Interviewer: We start with a nanobody against the pyridoxal phosphate homeostasis protein of a Candidatus Diapherotrites archaeon.

Target: MSSNLQNITAQIDASCSKVGRTPNVSILAATKGRSIEQIKEAASLGITLFGENYLQEAEKKITAFPNMEWHFIGHLQSNKAKKAVELFNCIQSVDSAKLASKISDAAEKPFPIFLEVNIGSEESKFGVLPENIPSFYNEVKDLPNLAIRGLMCMAPFIDKEQTRSYFQNMKQLAQQLSLKELSMGMSNDYPIAIEEGATIVRLGTVLFGAR

Starting nanobody: QVQLVESGGGLVQAGGSLRLSCAASGRTDLLRMMGWFRQAQGKEREFVATIVLSTGAAYYTNSVKGRFTISRDDATNTVYLQMNSLKPEDTAIYYCAARLIASRTEPDDSRGYAYWGQGTQVTVSS

Modelled complex:
Amino acid sequence: MSSNLQNITAQIDASCSKVGRTPNVSILAATKGRSIEQIKEAASLGITLFGENYLQEAEKKITAFPNMEWHFIGHLQSNKAKKAVELFNCIQSVDSAKLASKISDAAEKPFPIFLEVNIGSEESKFGVLPENIPSFYNEVKDLPNLAIRGLMCMAPFIDKEQTRSYFQNMKQLAQQLSLKELSMGMSNDYPIAIEEGATIVRLGTVLFGAR
Amino acid sequence: QVQLVESGGGLVQAGGSLRLSCAASGRTDLLRMMGWFRQAQGKEREFVATIVLSTGAAYYTNSVKGRFTISRDDATNTVYLQMNSLKPEDTAIYYCAARLIASRTEPDDSRGYAYWGQGTQVTVSS
């Protein structure tokens, strides 16, 4: 893991240098299907931000590492919102007003969220269509106990150079809404995502190796 | 797991120069950046300069741009701060600091630095 993380941080720094940005990109370690021992190793190397896709799997890991920052990055059903607010520090996958409202109701103080964008406009994928994001933002921005940090997407699975236009669209949407954070870029495309303004990259395979 | 040892501080007249050194030992493979912070008497610790160990990219606070140069020697795990055209306002304790490979904060945010040296005094007389 140490050599993988050295290569990742070198690539982050190179991508930031290429476009003249400071290297203010956070690594989110995607822990889906990873062991407690793998999480412990990542923490020993300085990772403090972790993401999980499933509440049941995540609860054991969060309980073992309660001092880490945990983001929910999987699809979240509205009836699970209270449990997610209890376990996690942030939910990145908010894609409906119903879910946003359930999070608002469960939270006792401003709870950090990202709005998930279906940036590829793929019928089989989660997230709000790009053209609907401004109206969705306006619908949920005034709900109590929400802190909208930014936008999140998963780019379509294509050649990494072709993902740039999707990340550019994400940057434009965030700028339109005056949102500062972009959670985008994964093992195959995080260098391009960083060039286009990603502030969080979500890394699993490139960090932990194959499952 | 990492130890940082500063050297090169001292007394110098305004307009003079000093070169600070910071030697890292131990698990230096865990480090992403090494840099310098300073603390004047009665003030908060402030960022001075840092260098990215993988690329050599350097970042400076505005008040030292053009006067200070940060550099590295990969063979000895040592970082240098060349301080030219020193001013009385540069008087402070200078701390070497090192940032872990997975740090999440801005290069100039002291909260992102896990390891700190004991500091070396720089005094610039008018």
């Amino acid at each position: 893991m140490s050599s993988n993380l050295q290569n990742i941080t070198a690539q982050i720094d190179a991508s930031c240098s290429k476009v003249g940005r400071t290297p203010n990109v956070s690594i989110l370690a995607a822990t889906k299907g990873r062991s407690i021992e793998q999480i412990k190793e990542a923490a020993s190397l300085g990772i403090t931000l972790f993401g999980e896709n499933y509440l049941q799997e995540a609860e054991k890991k969060i309980t073992a590492f309660p001092n880490m920052e945990w983001h929910f990055i999987g699809h979240l059903q509205s009836n699970k919102a209270k449990k997610a607010v209890e376990l996690f520090n942030c939910i990145q996958s908010v894609d409906s007003a119903k879910l946003a409202s359930k999070i608002s109701d469960a939270a006792e103080k401003p709870f950090p969220i990202f709005l998930e964008v279906n940036i590829g406009s793929e019928e089989s994928k989660f997230g709000v269509l790009p053209e609907n994001i401004p109206s969705f933002y306006n619908e949920v921005k005034d709900l109590p106990n929400l802190a909208i940090r930014g936008l999140m997407c998963m780019a379509p699975f294509i050649d990494k150079e072709q993902t740039r236009s999707y990340f550019q669209n994400m940057k434009q949407l965030a700028q339109q809404l005056s949102l500062k954070e972009l959670s985008m870029g994964m093992s195959n495309d995080y260098p391009i995502a960083i060039e286009e303004g990603a502030t969080i990259v979500r890394l699993g395979t490139v960090l932990f190796g194959a499952r | 797991q990492v130890q940082l040892v500063e050297s090169g501080g001292g007394l110098v007249q305004a307009g003079g120069s000093l070169r600070l050194s910071c030697a890292a030992s131990g698990r230096t493979d865990l480090l992403r950046m090494m840099g310098w912070f300073r603390q004047a008497q009665g003030k908060e610790r402030e960022f001075v300069a840092t260098i990215v160990l993988s690329t050599g990219a350097a970042y400076y606070t505005n008040s030292v741009k053009g006067r200070f140069t940060i550099s590295r020697d990969d063979a000895t795990n040592t970082v240098y701060l060349q301080m030219n055209s020193l001013k009385p306002e540069d008087t402070a304790i200078y701390y070497c600091a090192a940032r872990l490979i997975a740090s999440r904060t801005e290069p100039d945010d002291s909260r992102g630095y896990a390891y700190w040296g004991q500091g070396t005094q720089v005094t610039v007389s008018s």

How does it sit?

Designer: It has no reliable predicted placement. Structures here, and all verdicts on stronger, weaker or unchanged binding, are computed rather than measured. Numbering runs sequentially along each chain.

Interviewer: The first trial changes the nanobody's binding loops: Arg32→His in CDR1, with Glu106→Gln and Pro107→Ile in CDR3.

Designer: The old residues have no assignable contacts. The modelled interface improves greatly, making this the current lead. His32 rests against target Thr9, Asp13 and Pro23 and hydrogen-bonds to Asp13. Gln106 hydrogen-bonds to target Asn24, while Ile107 covers target Thr22 and Pro23 and has a backbone hydrogen bond with Asn24. Polar pairing and nonpolar packing probably anchor the nanobody, but no single replacement can take the credit.

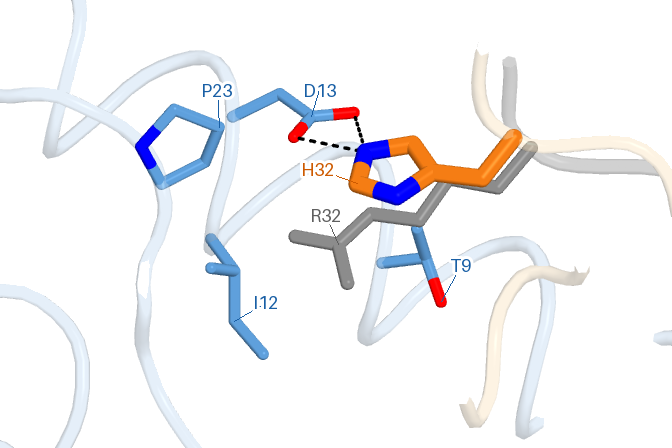
Arg32→His, with the old side chain gray, the new one orange, and target Thr9, Ile12, Asp13 and Pro23 blue. Here and below, any dashes link polar atoms that lie close in one sampled model; only those that persist from model to model count as bonds in the text.

Interviewer: What about Leu30→Glu in CDR1?

Designer: Leu30 lies against Leu45 on a target helix. Predicted affinity is far lower than the current lead's. No clear placement remains, perhaps because a charged group suits a hydrophobic neighbour poorly.

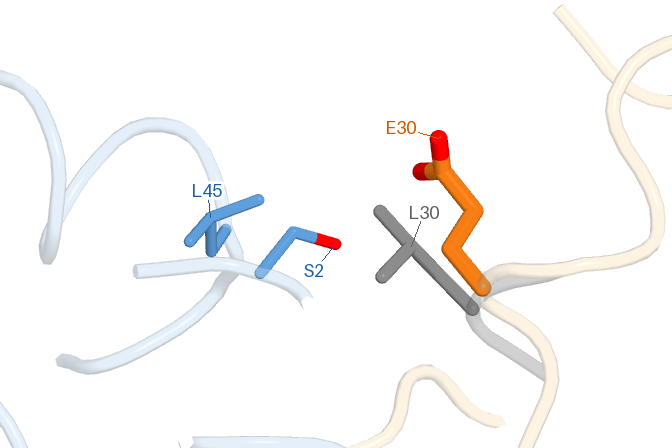
Leu30→Glu beside target Ser2 and Leu45.

Interviewer: And Val52→Ser with Ile107→Pro?

Designer: Val52, in CDR2, touches target Asp13, and Ile107 holds the target's Thr22–Asn24 loop. The pair is expected to hurt badly. The docking becomes uncertain. Both replacements reduce nonpolar surface and proline constrains the backbone, so either could be responsible.

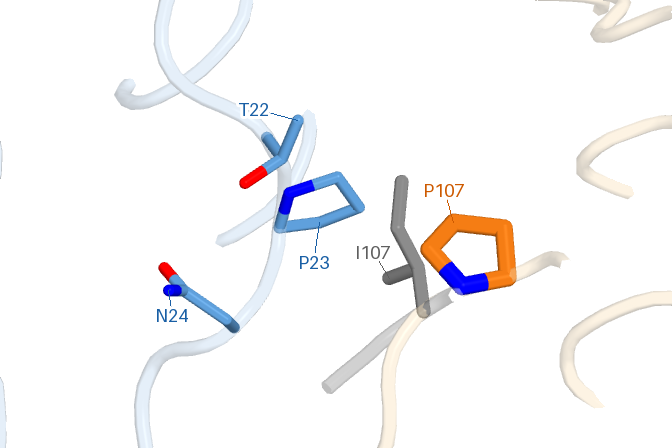
Ile107→Pro near target Thr22, Pro23 and Asn24.

Interviewer: How do Asp29→Thr, Leu30→Tyr and Thr55→Leu fare together?

Designer: Asp29 has a backbone hydrogen bond with target Gln6, Leu30 meets target Leu45, and Thr55 in CDR2 grazes target Asp13. This design is inferior by the score. It has no dependable contacts to show which replacement matters.

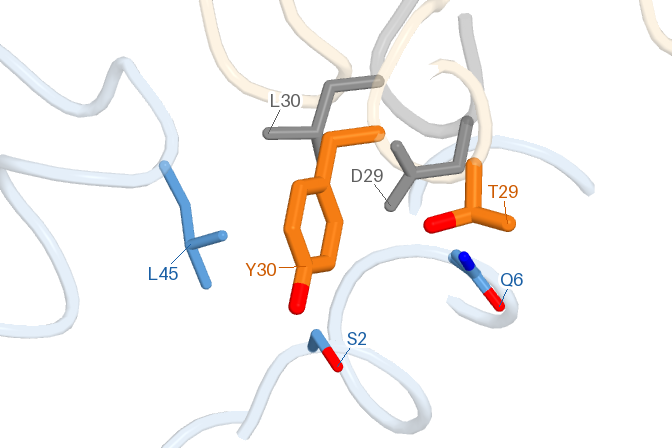
Leu30→Tyr and Asp29→Thr with target Ser2, Gln6 and Leu45.

Interviewer: What does Leu30→Tyr do alone?

Designer: It tests the same contact with target Leu45, and is predicted to be harmful. The placement is again unresolved. A bulky ring with a polar tip may fit this spot less well than leucine.

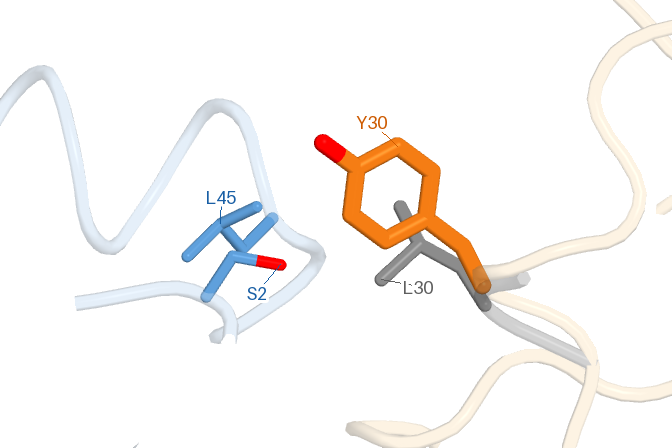
Leu30→Tyr beside target Ser2 and Leu45.

Interviewer: And Leu30→Phe with Ile107→Met?

Designer: The old side chains meet the target at Leu45 and at Thr22 and Pro23, respectively. The modelled interface deteriorates sharply, leaving no settled arrangement. Both newcomers are hydrophobic, which suggests that shape also matters at one or both positions.

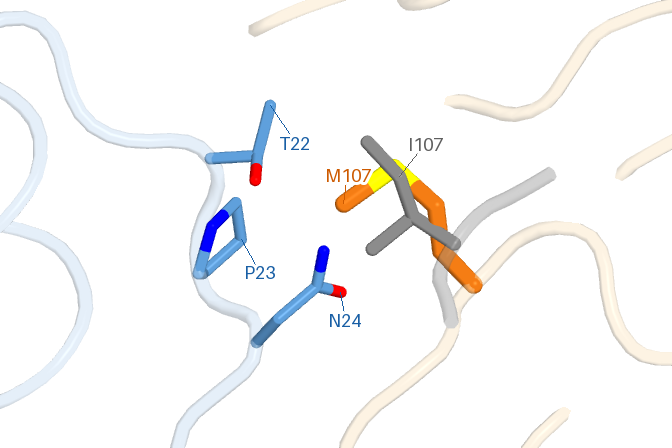
Ile107→Met near target Thr22, Pro23 and Asn24.

Interviewer: What happens with Ile101→His, Ala102→Leu and Arg104→His in CDR3?

Designer: Ile101 touches target Leu5 and Thr9, and Ala102 target Gly46 and Ile47. Arg104 lies along target Ser26 and Leu49, with a hydrogen bond to Thr48 and a salt bridge to Glu69. Predicted affinity is much lower, and the nanobody finds no convincing position. Lost hydrophobic contact, crowding and lost charge are all plausible causes.

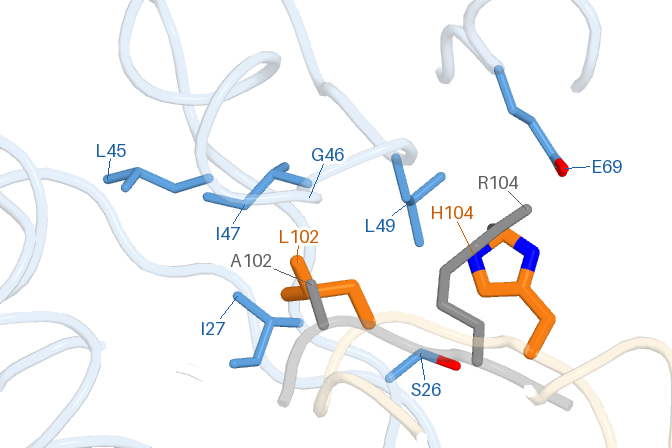
Arg104→His and Ala102→Leu amid target Ser26, Gly46, Ile47, Leu49 and Glu69.

Interviewer: What about Thr105→Asp?

Designer: Thr105 only brushes target Asn24. The replacement is expected to hurt. Aspartate keeps that faint contact, but binder Arg104 loses its hydrogen bond to target Thr48 and sits near target Arg149. The cost may be indirect, through that lost bond and repulsion between positive charges.

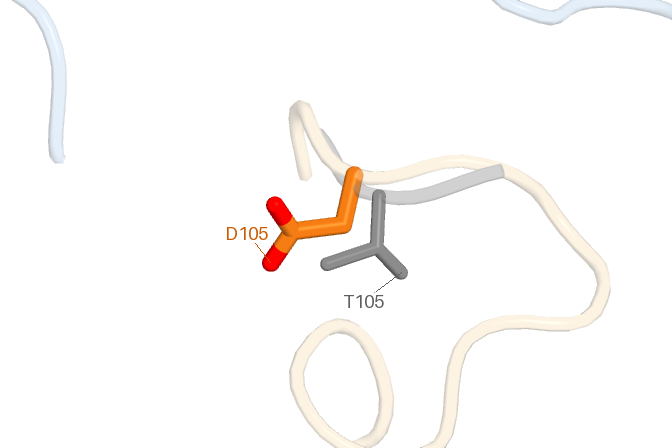
Thr105→Asp, with no target residue close enough to draw.

Interviewer: And Leu30→Tyr with Gln106→Tyr?

Designer: Leu30 contacts target Leu45, and Gln106 hydrogen-bonds to target Asn24. The result is far inferior by the score, with no trustworthy placement. The drop exceeds that for Leu30→Tyr alone, suggesting that glutamine's amide suits the asparagine better than tyrosine does.

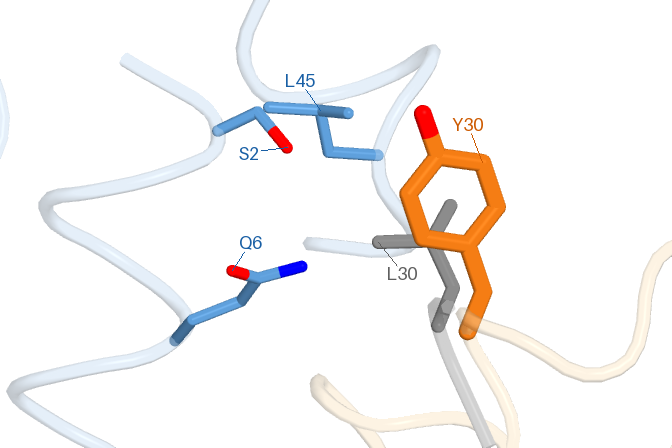
Leu30→Tyr with target Ser2, Gln6 and Leu45.

Interviewer: How about Asp29→Gln with Tyr59→Met?

Designer: Asp29 has its backbone bond with target Gln6, while Tyr59 in CDR2 leans on target Thr22 and Pro23. Together the replacements are predicted to be very harmful. The binding geometry becomes unclear. Aromatic rings often stack well on proline, so losing one may matter, though this trial doesn't isolate it.

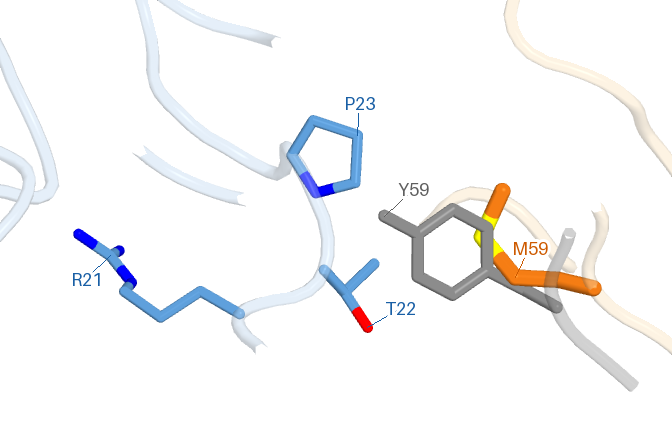
Tyr59→Met near target Arg21, Thr22 and Pro23.

Interviewer: What does Ala102→Gly do?

Designer: Ala102 sits against target Gly46 and Ile47. Predicted affinity is higher, and this becomes the current lead. Gly102 forms a backbone-to-backbone hydrogen bond with target Leu45, and binder Leu100 now reaches target Leu45 and Gly46. Binder Ile101 trades packing against target Thr9 for a backbone hydrogen bond with it, while binder Arg104 lets go of target Thr48 and Leu49. Removing the methyl probably lets the loop settle closer.

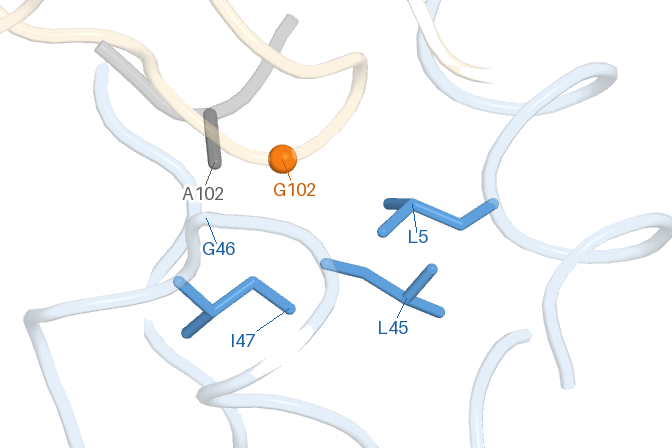
Ala102→Gly among target Leu5, Leu45, Gly46 and Ile47.

Interviewer: And Tyr59→Leu with Ile101→Val?

Designer: Tyr59 covers target Thr22 and Pro23. Ile101 touches target Leu5 and Gln6, besides its bond with Thr9. The modelled interface deteriorates greatly. Leu59 makes no consistent contact, Val101 meets target Leu5 and Thr9, and binder Thr55 settles against target Asp13. The missing ring is a likely cost, although the shorter valine may contribute.

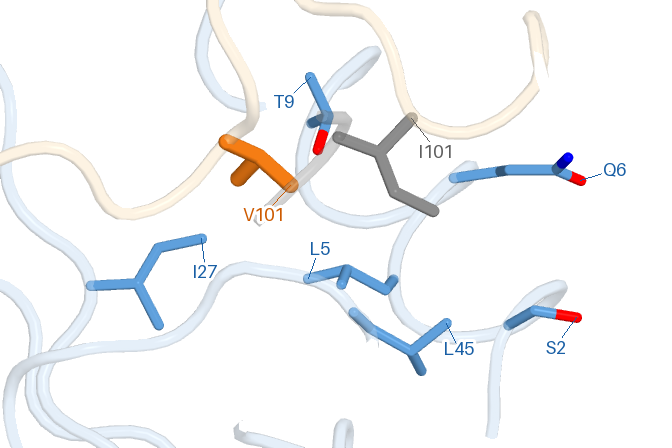
Ile101→Val with target residues including Leu5, Gln6 and Thr9.

Interviewer: What about Tyr59→Trp with Gly102→Ala?

Designer: Tyr59 rests on that same target loop, and Gly102 bonds to the backbone of target Leu45. This pair is expected to hurt. Trp59 keeps tyrosine's contacts and Ala102 touches target Gly46, but the binder loses Leu100's packing and Ile101's backbone bond, despite regaining some earlier contacts. That largely reverses glycine's effects, so I suspect alanine, without being able to clear tryptophan.

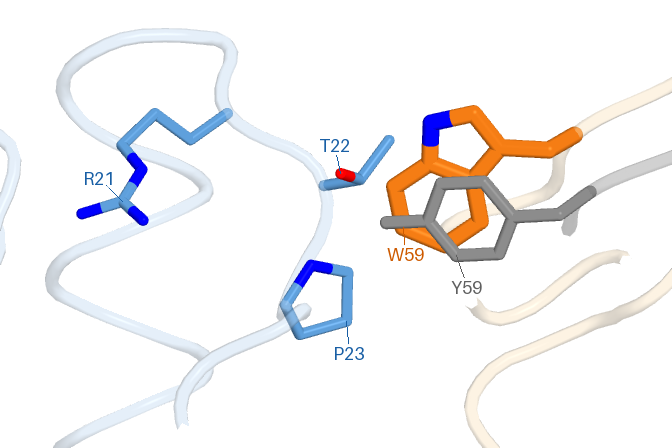
Tyr59→Trp near target Arg21, Thr22 and Pro23.

Interviewer: And Gly102→Gln?

Designer: Gly102 lies backbone to backbone with target Leu45. Predicted affinity is far lower with glutamine, and no definite placement emerges. As alanine also trails glycine, there seems to be little room for a side chain.

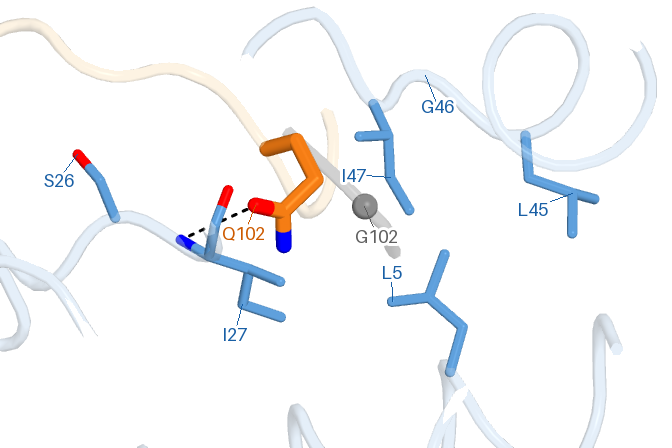
Gly102→Gln with target residues including Leu45, Gly46 and Ile47.

Interviewer: How do Thr55→Leu and Ser103→Gly fare?

Designer: Thr55 skims target Asp13, and Ser103 scarcely reaches target Leu45 and Gly46. The design is superior by the score and becomes the current lead. Leu55 now packs against target Asp13, Gly103 stays marginal, and binder Arg104 leaves target Ser26. Leucine's reach, glycine's flexibility or both could explain the gain.

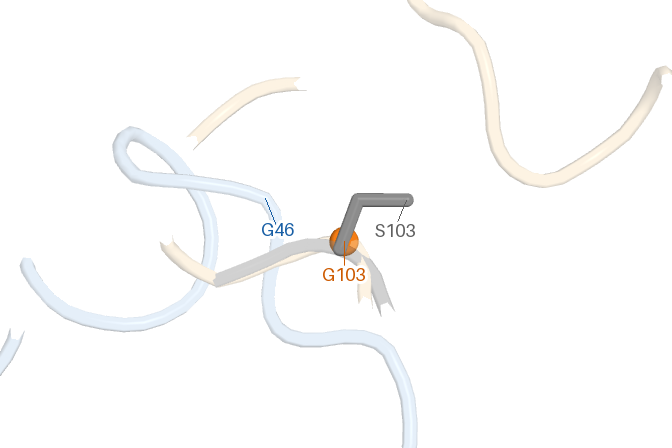
Ser103→Gly beside target Gly46.

Interviewer: Which design is best overall?

Designer: That one: QVQLVESGGGLVQAGGSLRLSCAASGRTDLLHMMGWFRQAQGKEREFVATIVLSLGAAYYTNSVKGRFTISRDDATNTVYLQMNSLKPEDTAIYYCAARLIGGRTQIDDSRGYAYWGQGTQVTVSS

It carries Arg32→His, Thr55→Leu, Ala102→Gly, Ser103→Gly, Glu106→Gln and Pro107→Ile. It is far superior to the start by the score, though confidence in its predicted interface is only moderate.

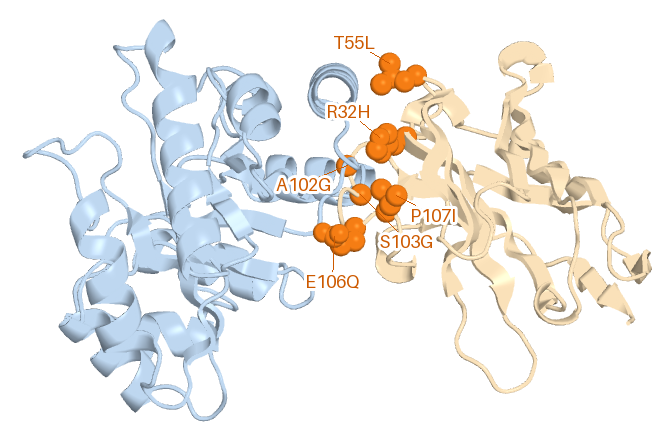
The final complex, with the target pale blue, the binder pale orange and side chains that differ from the start as orange spheres.

Interviewer: What does this target want from a binder?

Designer: The predictions favor covering three neighbouring patches. Along the target's first helix, they favor His32 hydrogen-bonding to Asp13, Val52 and Leu55 packing around it, and Ile101 against Leu5, with Asp29 bonding to Gln6. At the target's Thr22–Asn24 loop, they favor an aromatic ring at binder position 59, an amide at 106 and branched, nonpolar Ile107. Around target Leu45 and Gly46, they favor binder leucines at 30 and 100 and glycine at 102.

Binder Arg104 ends up against target Ile12 and Ile27, with a salt bridge to Asp13 and hydrogen bonds to the backbone of Pro23 and Val25. A long, positive side chain seems suitable, but its partners vary between models.

The predictions disfavor negative charge or aromatic bulk at binder position 30, a side chain at 102 and aspartate at 105. Those lessons rest on single replacements, while the others come from combinations or contacts alone and are less certain.